Redesigning a three-helix minibinder against a bacterial MEKHLA domain-containing protein

The target is a MEKHLA domain-containing protein from Bacteria; the sequence shown may be one domain of it. Every structure and every outcome described here is computed, and no assay has tested any of these designs.

Target sequence: MPCVDAAWIRRLLDSHAMWLKQELIDRSGSIEAQSERLFLAPFVVASHLDSADPIFNYGNRQALDLWEMSWEGFTATPSRLTAEPALRGERARMLRQVTSRGYVADYRGVRISGTGRRFLVQHATVWNVLDEDGSRLGQAVAFSDWTPLAPLP

The starting design is a 93-residue minibinder whose main contacts come from its helices 2 and 3.

Starting binder sequence: VDYSRLSNGELESLLRALYARATARFRALVRRAARRSRAGGRGRRRQRARIFARVRLPLQLFLSEIYETLTDEQKERADDLIDELHERFEALQ

Folding the sequences together gives this model.
């Protein structure tokens, strides 16, 4: 299990609760217990810091399995490159909507794993991760609804 | 509060007024801070950023409250306007 910044996990979870008015996971126990619970959750969670071309900074076990990447590979990957090339504009639009409204709750899009496998994500929640002062630090996604797609010709 | 009863024009007016109020509040807080502070360039930028975050967060929370009550048609119509208004607001930093 990768060593993850506890402050980031706390902010990710606190921001989710603030925007969605619902806890993503059970918040009992230490931040270390919550971090393990998030990593082992039966749904996908991933995040990135804000930048011009954001690179993933976290993926739980489900995310690493779905994207078919090691932790090191995933956290070196620009999030844009996991979107189907023809639909990268739709991803960018979704990120702008999250920036303005704080979250979106019904995102759908086609994503590409580290081995080129395509899958359709549905009903994904995307939200801004904030620091204690309300400054935007990055964005996170959570979903459990995805469907493998046929390879592109 | 259920904002789905607003007409398209009323919704647009509400959104524009919301950002105008946030902009005015940001500018007023920056002016007040400048009168009280001897901070130099780097210190002034950090203070400005903190003030901006304090104005932006209530704006975003109220936007979320409004948006959650809208119909799918209203959301579709509002998305581009919100993007435009928010981009202009973010440029104040």

On helix 2, L57 and L61 rest against the target's M18 and W19. Beside them, Q60 touches W19 and hydrogen-bonds to the backbone of T99, while S64 hydrogen-bonds to the backbone of R101. Y67 lies against R101, and E68 hydrogen-bonds to Y103. R56 sits near the target's R136, a pairing of like charges. On helix 3, D79 hydrogen-bonds to Q97, H86 contacts T99 and S100, and E90 forms a salt bridge with R136. Each round below changes the reference, meaning the best design so far, and a variant replaces it only if it is predicted to bind better.

1. When L61K and I82L are introduced into the reference, binding is predicted to weaken, so the reference stays. L61 on helix 2 covers M18 and W19, while I82 on helix 3 only grazes S100. The variant has no reliable modelled pose, so its new contacts cannot be read. A likely reason is that lysine puts a charge where leucine gave the target's M18 and W19 a greasy partner.

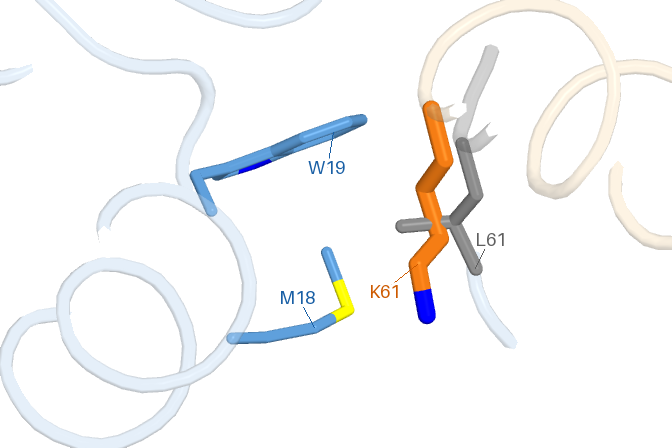
Close-up of L61K with target residues M18 and W19 drawn; the old side chain is gray, the new one orange and the target's residues blue. Each close-up shows one of several predicted models, with close polar atoms joined by dashes; only those that persist from model to model count as bonds in the text.

2. Round 2, Y67F with H86V, binder against the target: a predicted regression from the reference, which is kept. Y67 lies along R101 from helix 2, and H86 touches T99 and S100 from helix 3. No dependable pose emerges for the variant. Both mutations strip polar groups from a side chain facing a polar stretch of the target, which may be part of the cost.

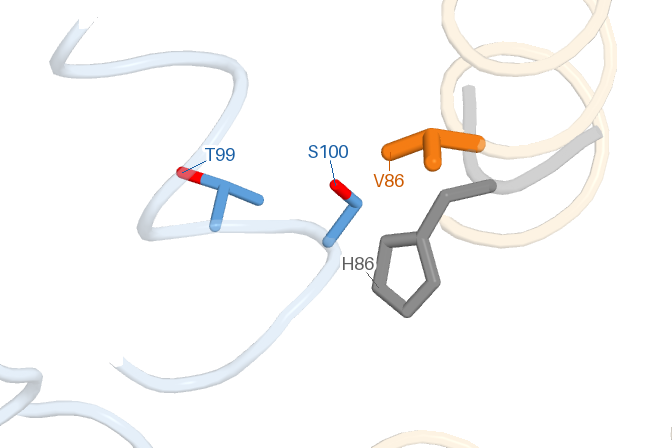
Close-up of H86V with target residues T99 and S100 drawn.

3. For the variant with S13A, L63Y and S64Q, the predicted strength of binding grows, and it becomes the new reference. On helix 2, L63 merely grazes S100, whereas Y63 lies against S100 and R101. S64 hydrogen-bonds to the backbone of R101; the longer Q64 hydrogen-bonds to R101 itself and also touches Y103. Position 13, on helix 1, has no steady target contact before or after. The larger polar side chains plausibly help by covering more of the surface around R101, though the three changes are not separated.

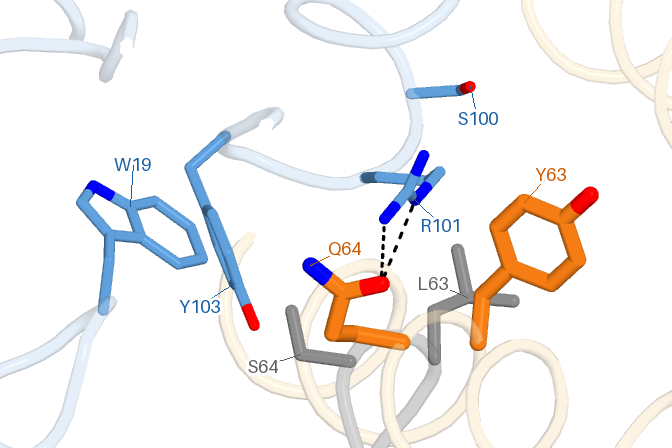
Close-up of S64Q and L63Y with target residues W19, S100, R101 and Y103 drawn.

4. When R56H, Y63S and D79E are introduced into the reference, predicted binding weakens by a large margin, and the reference stands. R56 grazes G134, S135 and R136, Y63 covers S100 and R101, and D79 hydrogen-bonds to Q97. The variant's pose is too uncertain to show what replaces these contacts. D79E keeps its negative charge, so the loss of tyrosine's aromatic surface at 63 is one plausible contributor, but the round cannot isolate it.

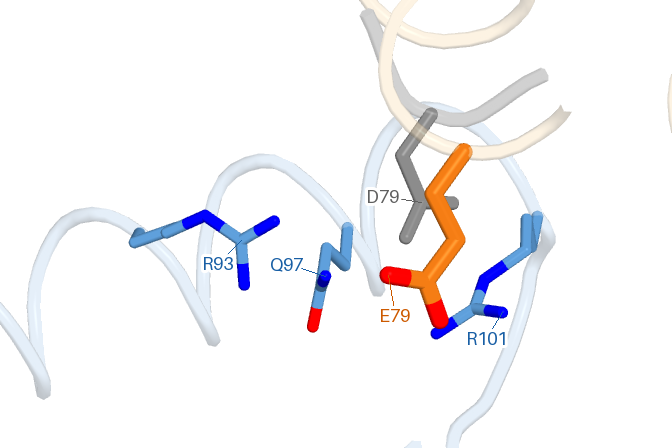
Close-up of D79E with target residues R93, Q97 and R101 drawn.

5. Round 5, A53V with L61A, binder against the target: a large predicted regression, so the reference is unchanged. Both positions are on helix 2, with A53 against G134 and L61 against W19. Again the model offers no trustworthy pose. Alanine at 61 removes much of the hydrophobic bulk facing W19, which probably hurts; the extra bulk of V53 beside G134 remains a second suspect.

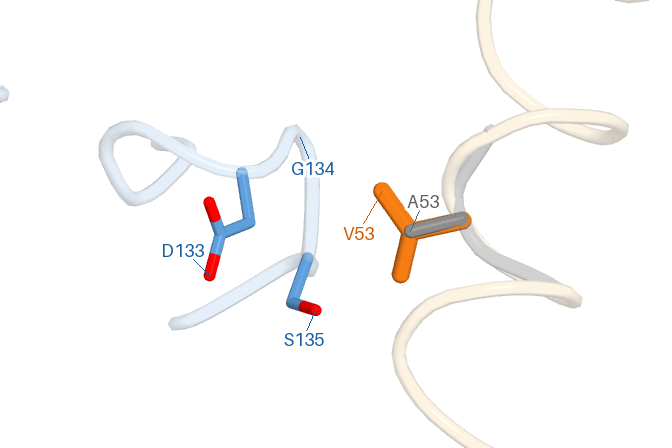
Close-up of A53V, laid onto the earlier design's pose, with target residues D133, G134 and S135 drawn.

6. For the variant with L57V and D83E, the predicted strength of binding grows by a large margin, making it the new reference. V57 keeps its contact with M18 but gives up the one with W19. On helix 3, E83 preserves the salt bridge that D83 makes with R96. Elsewhere, Q60 gains a hydrogen bond to the backbone of S100 and a contact with R101, and E90 regains its salt bridge with R136. In exchange, Y63 loses S100, Q64 loses its packing against R101, and D79 loses its hydrogen bond to Q97. The added charge pairing at R136 may help, but the contacts do not fully explain so large a gain.

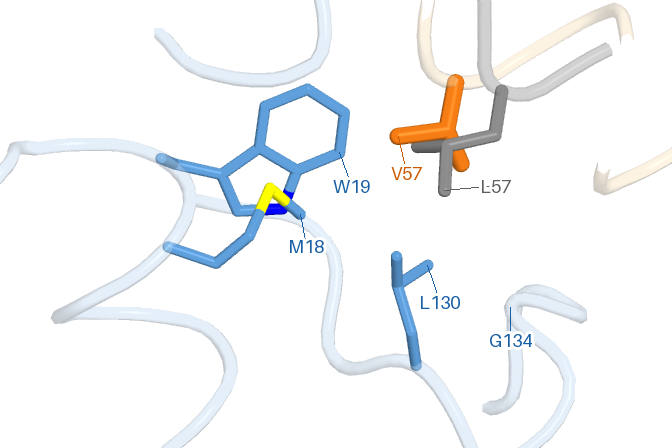
Close-up of L57V with target residues M18, W19, L130 and G134 drawn.

7. When R56T and L61F are introduced into the reference, binding is predicted to weaken, and the reference is retained. R56 hydrogen-bonds to the backbone of G134 despite sitting near the like-charged R136; T56 has no steady contact. F61 touches both M18 and W19, where L61 touches only W19. Q64 gains packing against R101, but Q60 loses its hydrogen bond to the S100 backbone. Phenylalanine's greater bulk may fit less comfortably here, though the contacts do not settle which mutation is responsible.

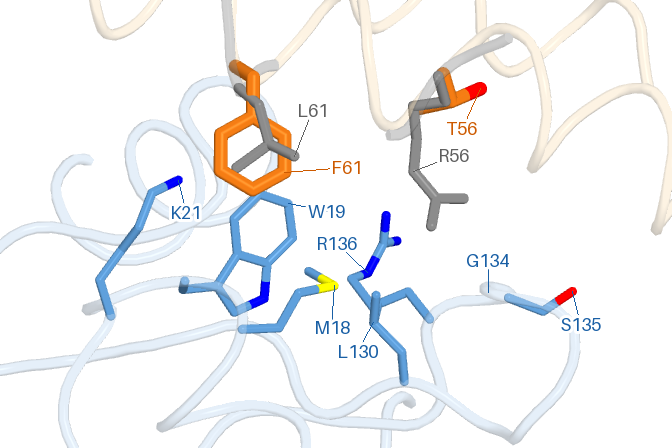
Close-up of L61F and R56T with target residues M18, W19, K21, L130, G134, S135 and R136 drawn.

8. Round 8, R56Q with I82V, binder against the target: essentially no predicted change, so the reference is not replaced. Q56 loses the hydrogen bond to the G134 backbone and also the like-charge proximity to R136. V82 grazes S100 just as I82 does. Q64 gains packing against R101 and D79 a hydrogen bond to Q97, while Q60 gives up its contacts with R101 and the S100 backbone. These gains and losses may roughly cancel.

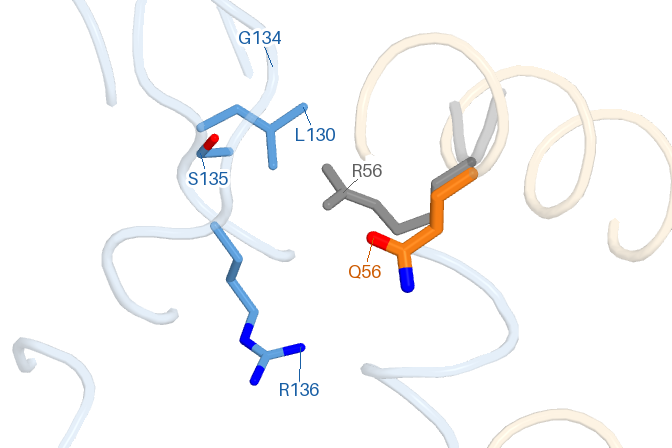
Close-up of R56Q with target residues L130, G134, S135 and R136 drawn.

9. For the variant with Q64Y, E83H and E90A, the predicted strength of binding shrinks sharply, and the reference stays. Q64 hydrogen-bonds to the backbone of R101 and Y103, while E83 and E90 form salt bridges with R96 and R136. The variant's pose is not dependable. Removing two acids that face target arginines is a likely part of the loss, with the share due to Q64Y unknown.

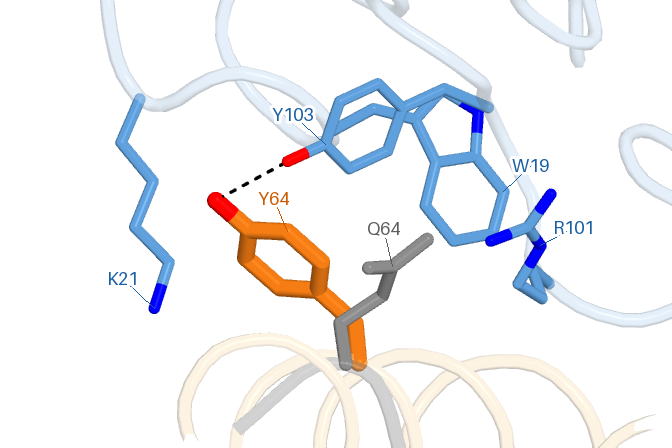
Close-up of Q64Y with target residues W19, K21, R101 and Y103 drawn.

10. When Q60L and Y67Q are introduced into the reference, predicted binding weakens greatly, and the reference holds. Q60 touches W19 and R101 and hydrogen-bonds to the backbone of T99 and S100; Y67 lies against R101. No reliable pose is available for the variant. Leucine's side chain cannot form hydrogen bonds, so those two backbone links cannot survive, which plausibly matters here.

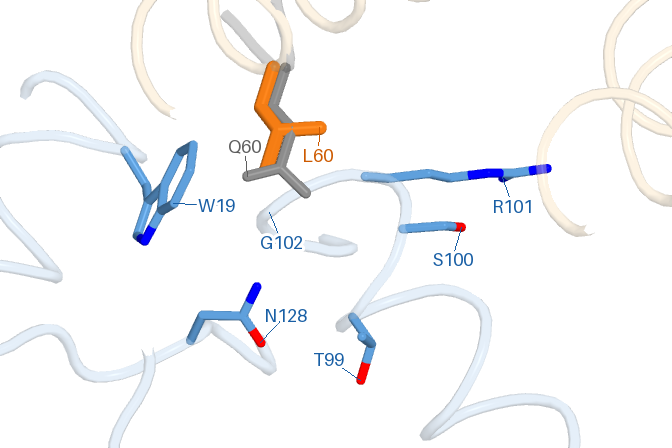
Close-up of Q60L with target residues W19, T99, S100, R101, G102 and N128 drawn.

11. Round 11, Y67R with D79E and E83S, binder against the target: a predicted regression, leaving the reference in place. R67 still lies against R101, now with like charges close together. E79 gains a hydrogen bond and packing with Q97, where D79 only grazes Q97 and R101. S83 merely grazes S100, and the salt bridge from E83 to R96 is gone. Serine has no charge to offer R96, a reasonable explanation for at least some of the loss.

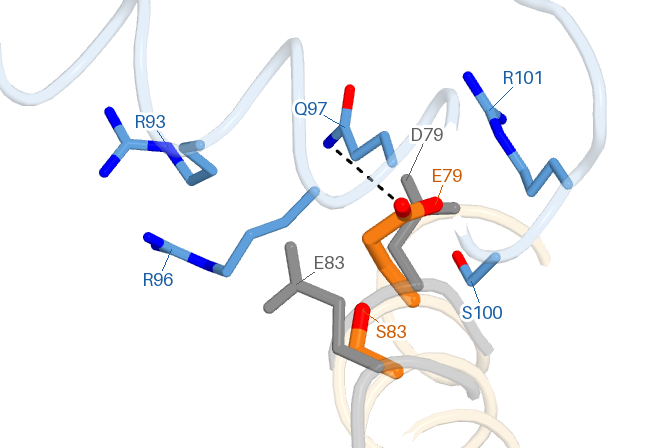
Close-up of D79E and E83S with target residues R93, R96, Q97, S100 and R101 drawn.

12. For the variant with L61P and E90L, the predicted strength of binding shrinks sharply, so the reference remains. L61 covers W19 from helix 2, and E90 forms a salt bridge with R136 from helix 3. The model gives no confident arrangement for the variant. Proline tends to disrupt helices, which could disturb helix 2 well beyond position 61; E90L also removes a useful charge.

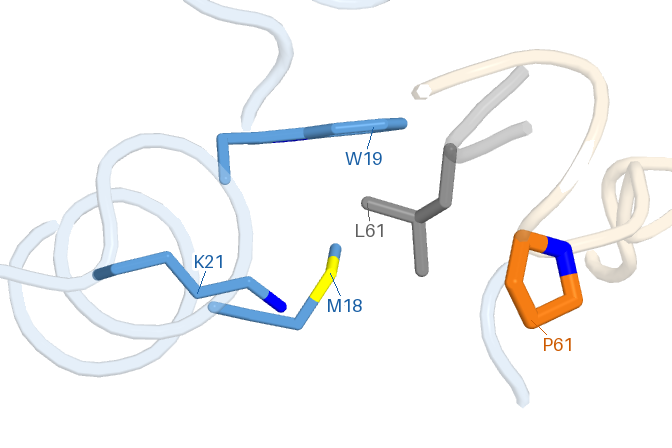
Close-up of L61P, laid onto the earlier design's pose, with target residues M18, W19 and K21 drawn.

13. When R56Q and Y63R are introduced into the reference, predicted binding weakens by a large margin, and the reference is kept. R56 hydrogen-bonds to the G134 backbone near R136, and Y63 lies against R101. The new pose is unreliable. Because R56Q is close to neutral alongside I82V, suspicion falls on Y63R, which trades an aromatic ring for a positive charge near R101, but this is not a clean test.

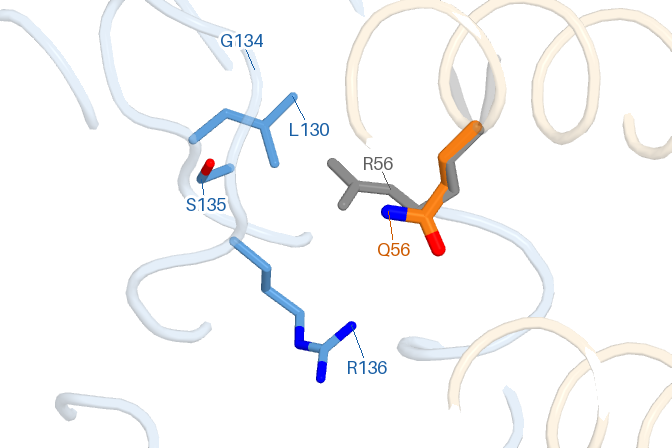
Close-up of R56Q, laid onto the earlier design's pose, with target residues L130, G134, S135 and R136 drawn.

14. Round 14, R25L with Y67R, binder against the target: a predicted improvement, and the new reference. Position 25, on helix 1, has no steady target contact either way. R67 lies against R101 as Y67 does, but with like charges close. Meanwhile, D79 gains packing against R101 and a hydrogen bond from its own backbone to Q97, and E83 gains a hydrogen bond to Q97. These helix 3 contacts may offset the charge clash, though the gain cannot be assigned to either mutation.

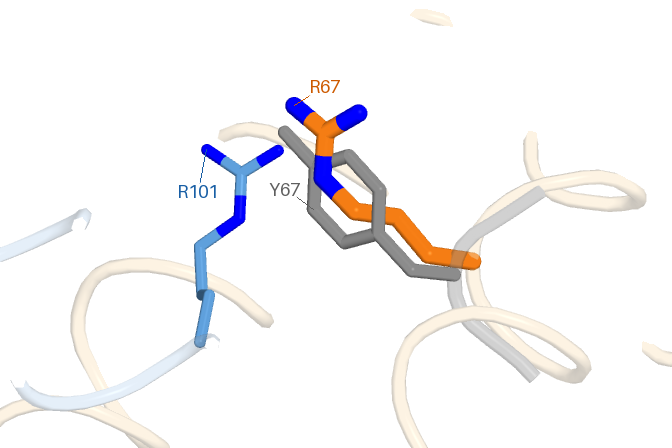
Close-up of Y67R with target residue R101 drawn.

15. For the variant with Y19F, Q60E and E83P, the predicted strength of binding shrinks sharply, and the reference stays. Y19 on helix 1 only grazes S100. Q60 contacts W19, R101 and the backbone of T99 and S100, while E83 pairs with R96 and hydrogen-bonds to Q97. No trustworthy pose is found. Proline at 83 removes the acid and is poorly suited to a helix, a likely though unisolated cause.

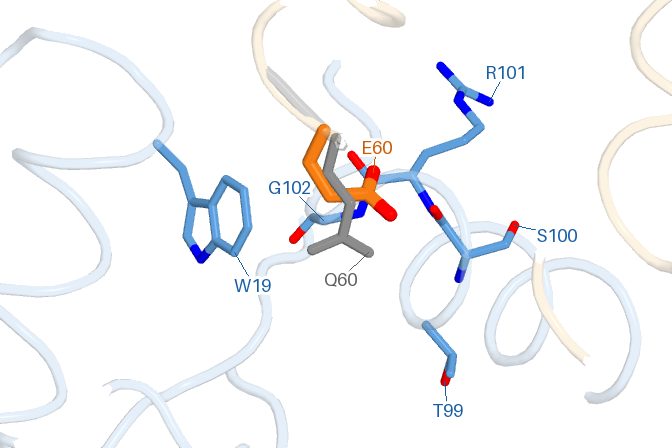
Close-up of Q60E, laid onto the earlier design's pose, with target residues W19, T99, S100, R101 and G102 drawn.

16. When Y19F and R67N are introduced into the reference, predicted binding weakens by a large margin, so the reference is unchanged. N67 relieves the like-charge contact and hydrogen-bonds to R101, while E68 gains Y103 and H86 gains T99. Yet Q60 and Y63 lose their packing against R101, Q64 loses its hydrogen bond to the R101 backbone, and F19 has no steady contact. The loss of this shared grip on R101 may outweigh the new bonds, but the contacts do not fully explain the size of the drop.

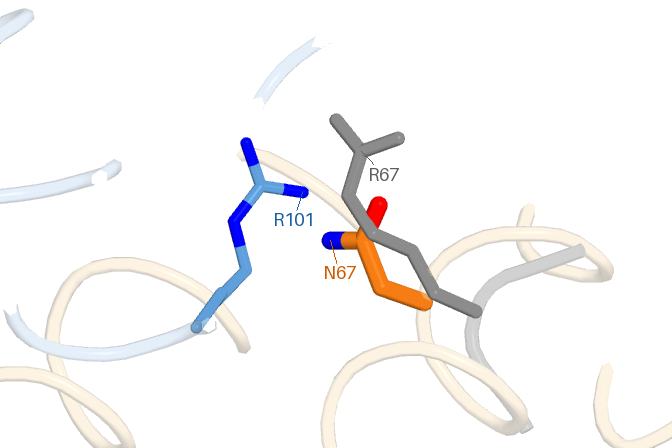
Close-up of R67N with target residue R101 drawn.

The overall best is therefore the design from round 14, predicted to bind far better than the start. It carries S13A, R25L, L57V, L63Y, S64Q, Y67R and D83E.

Final binder sequence: VDYSRLSNGELEALLRALYARATALFRALVRRAARRSRAGGRGRRRQRARIFARVRVPLQLFYQEIRETLTDEQKERADDLIEELHERFEALQ

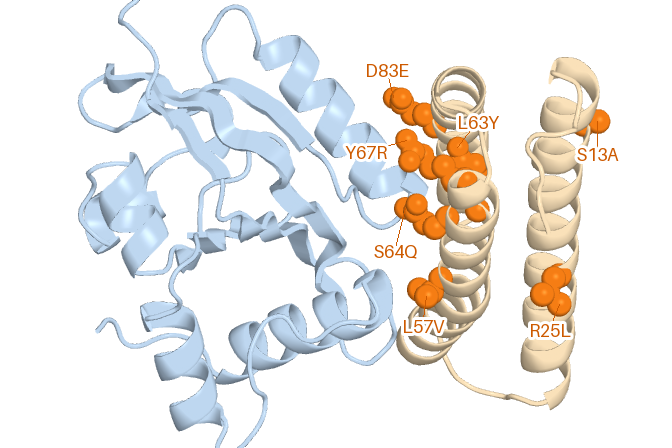
The whole final complex, with the target in pale blue, the binder in pale orange and the side chains that differ from the start as orange spheres.

What the predictions favor on this target is a greasy contact flanked by polar and acidic ones. Against M18 and W19, they favor medium-sized hydrophobic side chains: V57 and L61. Lysine, alanine, phenylalanine and proline at 61 all appear in weaker variants, though always with a partner mutation. Along T99 to Y103, Q60 and Q64 supply hydrogen bonds to the target's backbone, and Y63 adds an aromatic surface against R101. Replacements at these three positions are best avoided, with the same caveat.

The target's arginines call for acids on helix 3. In the final model D79 pairs with R101, D80 with R93 and E83 with R96; losing the charge at 83 accompanies a weaker prediction each time. E90 pairs with R136 in earlier models but not among the final contacts, so its role is less certain. At the other end, R46 pairs with the target's D133, and A53 sits small against G134.

Position 67 resists a simple rule: arginine appears in both a better and a worse variant, despite facing R101. Position 56 seems more tolerant, since R56Q is nearly neutral in one pairing. Proline within either contacting helix is a poor bet. Mutations were always tested in combination, so these are preferences to test one at a time, not settled rules.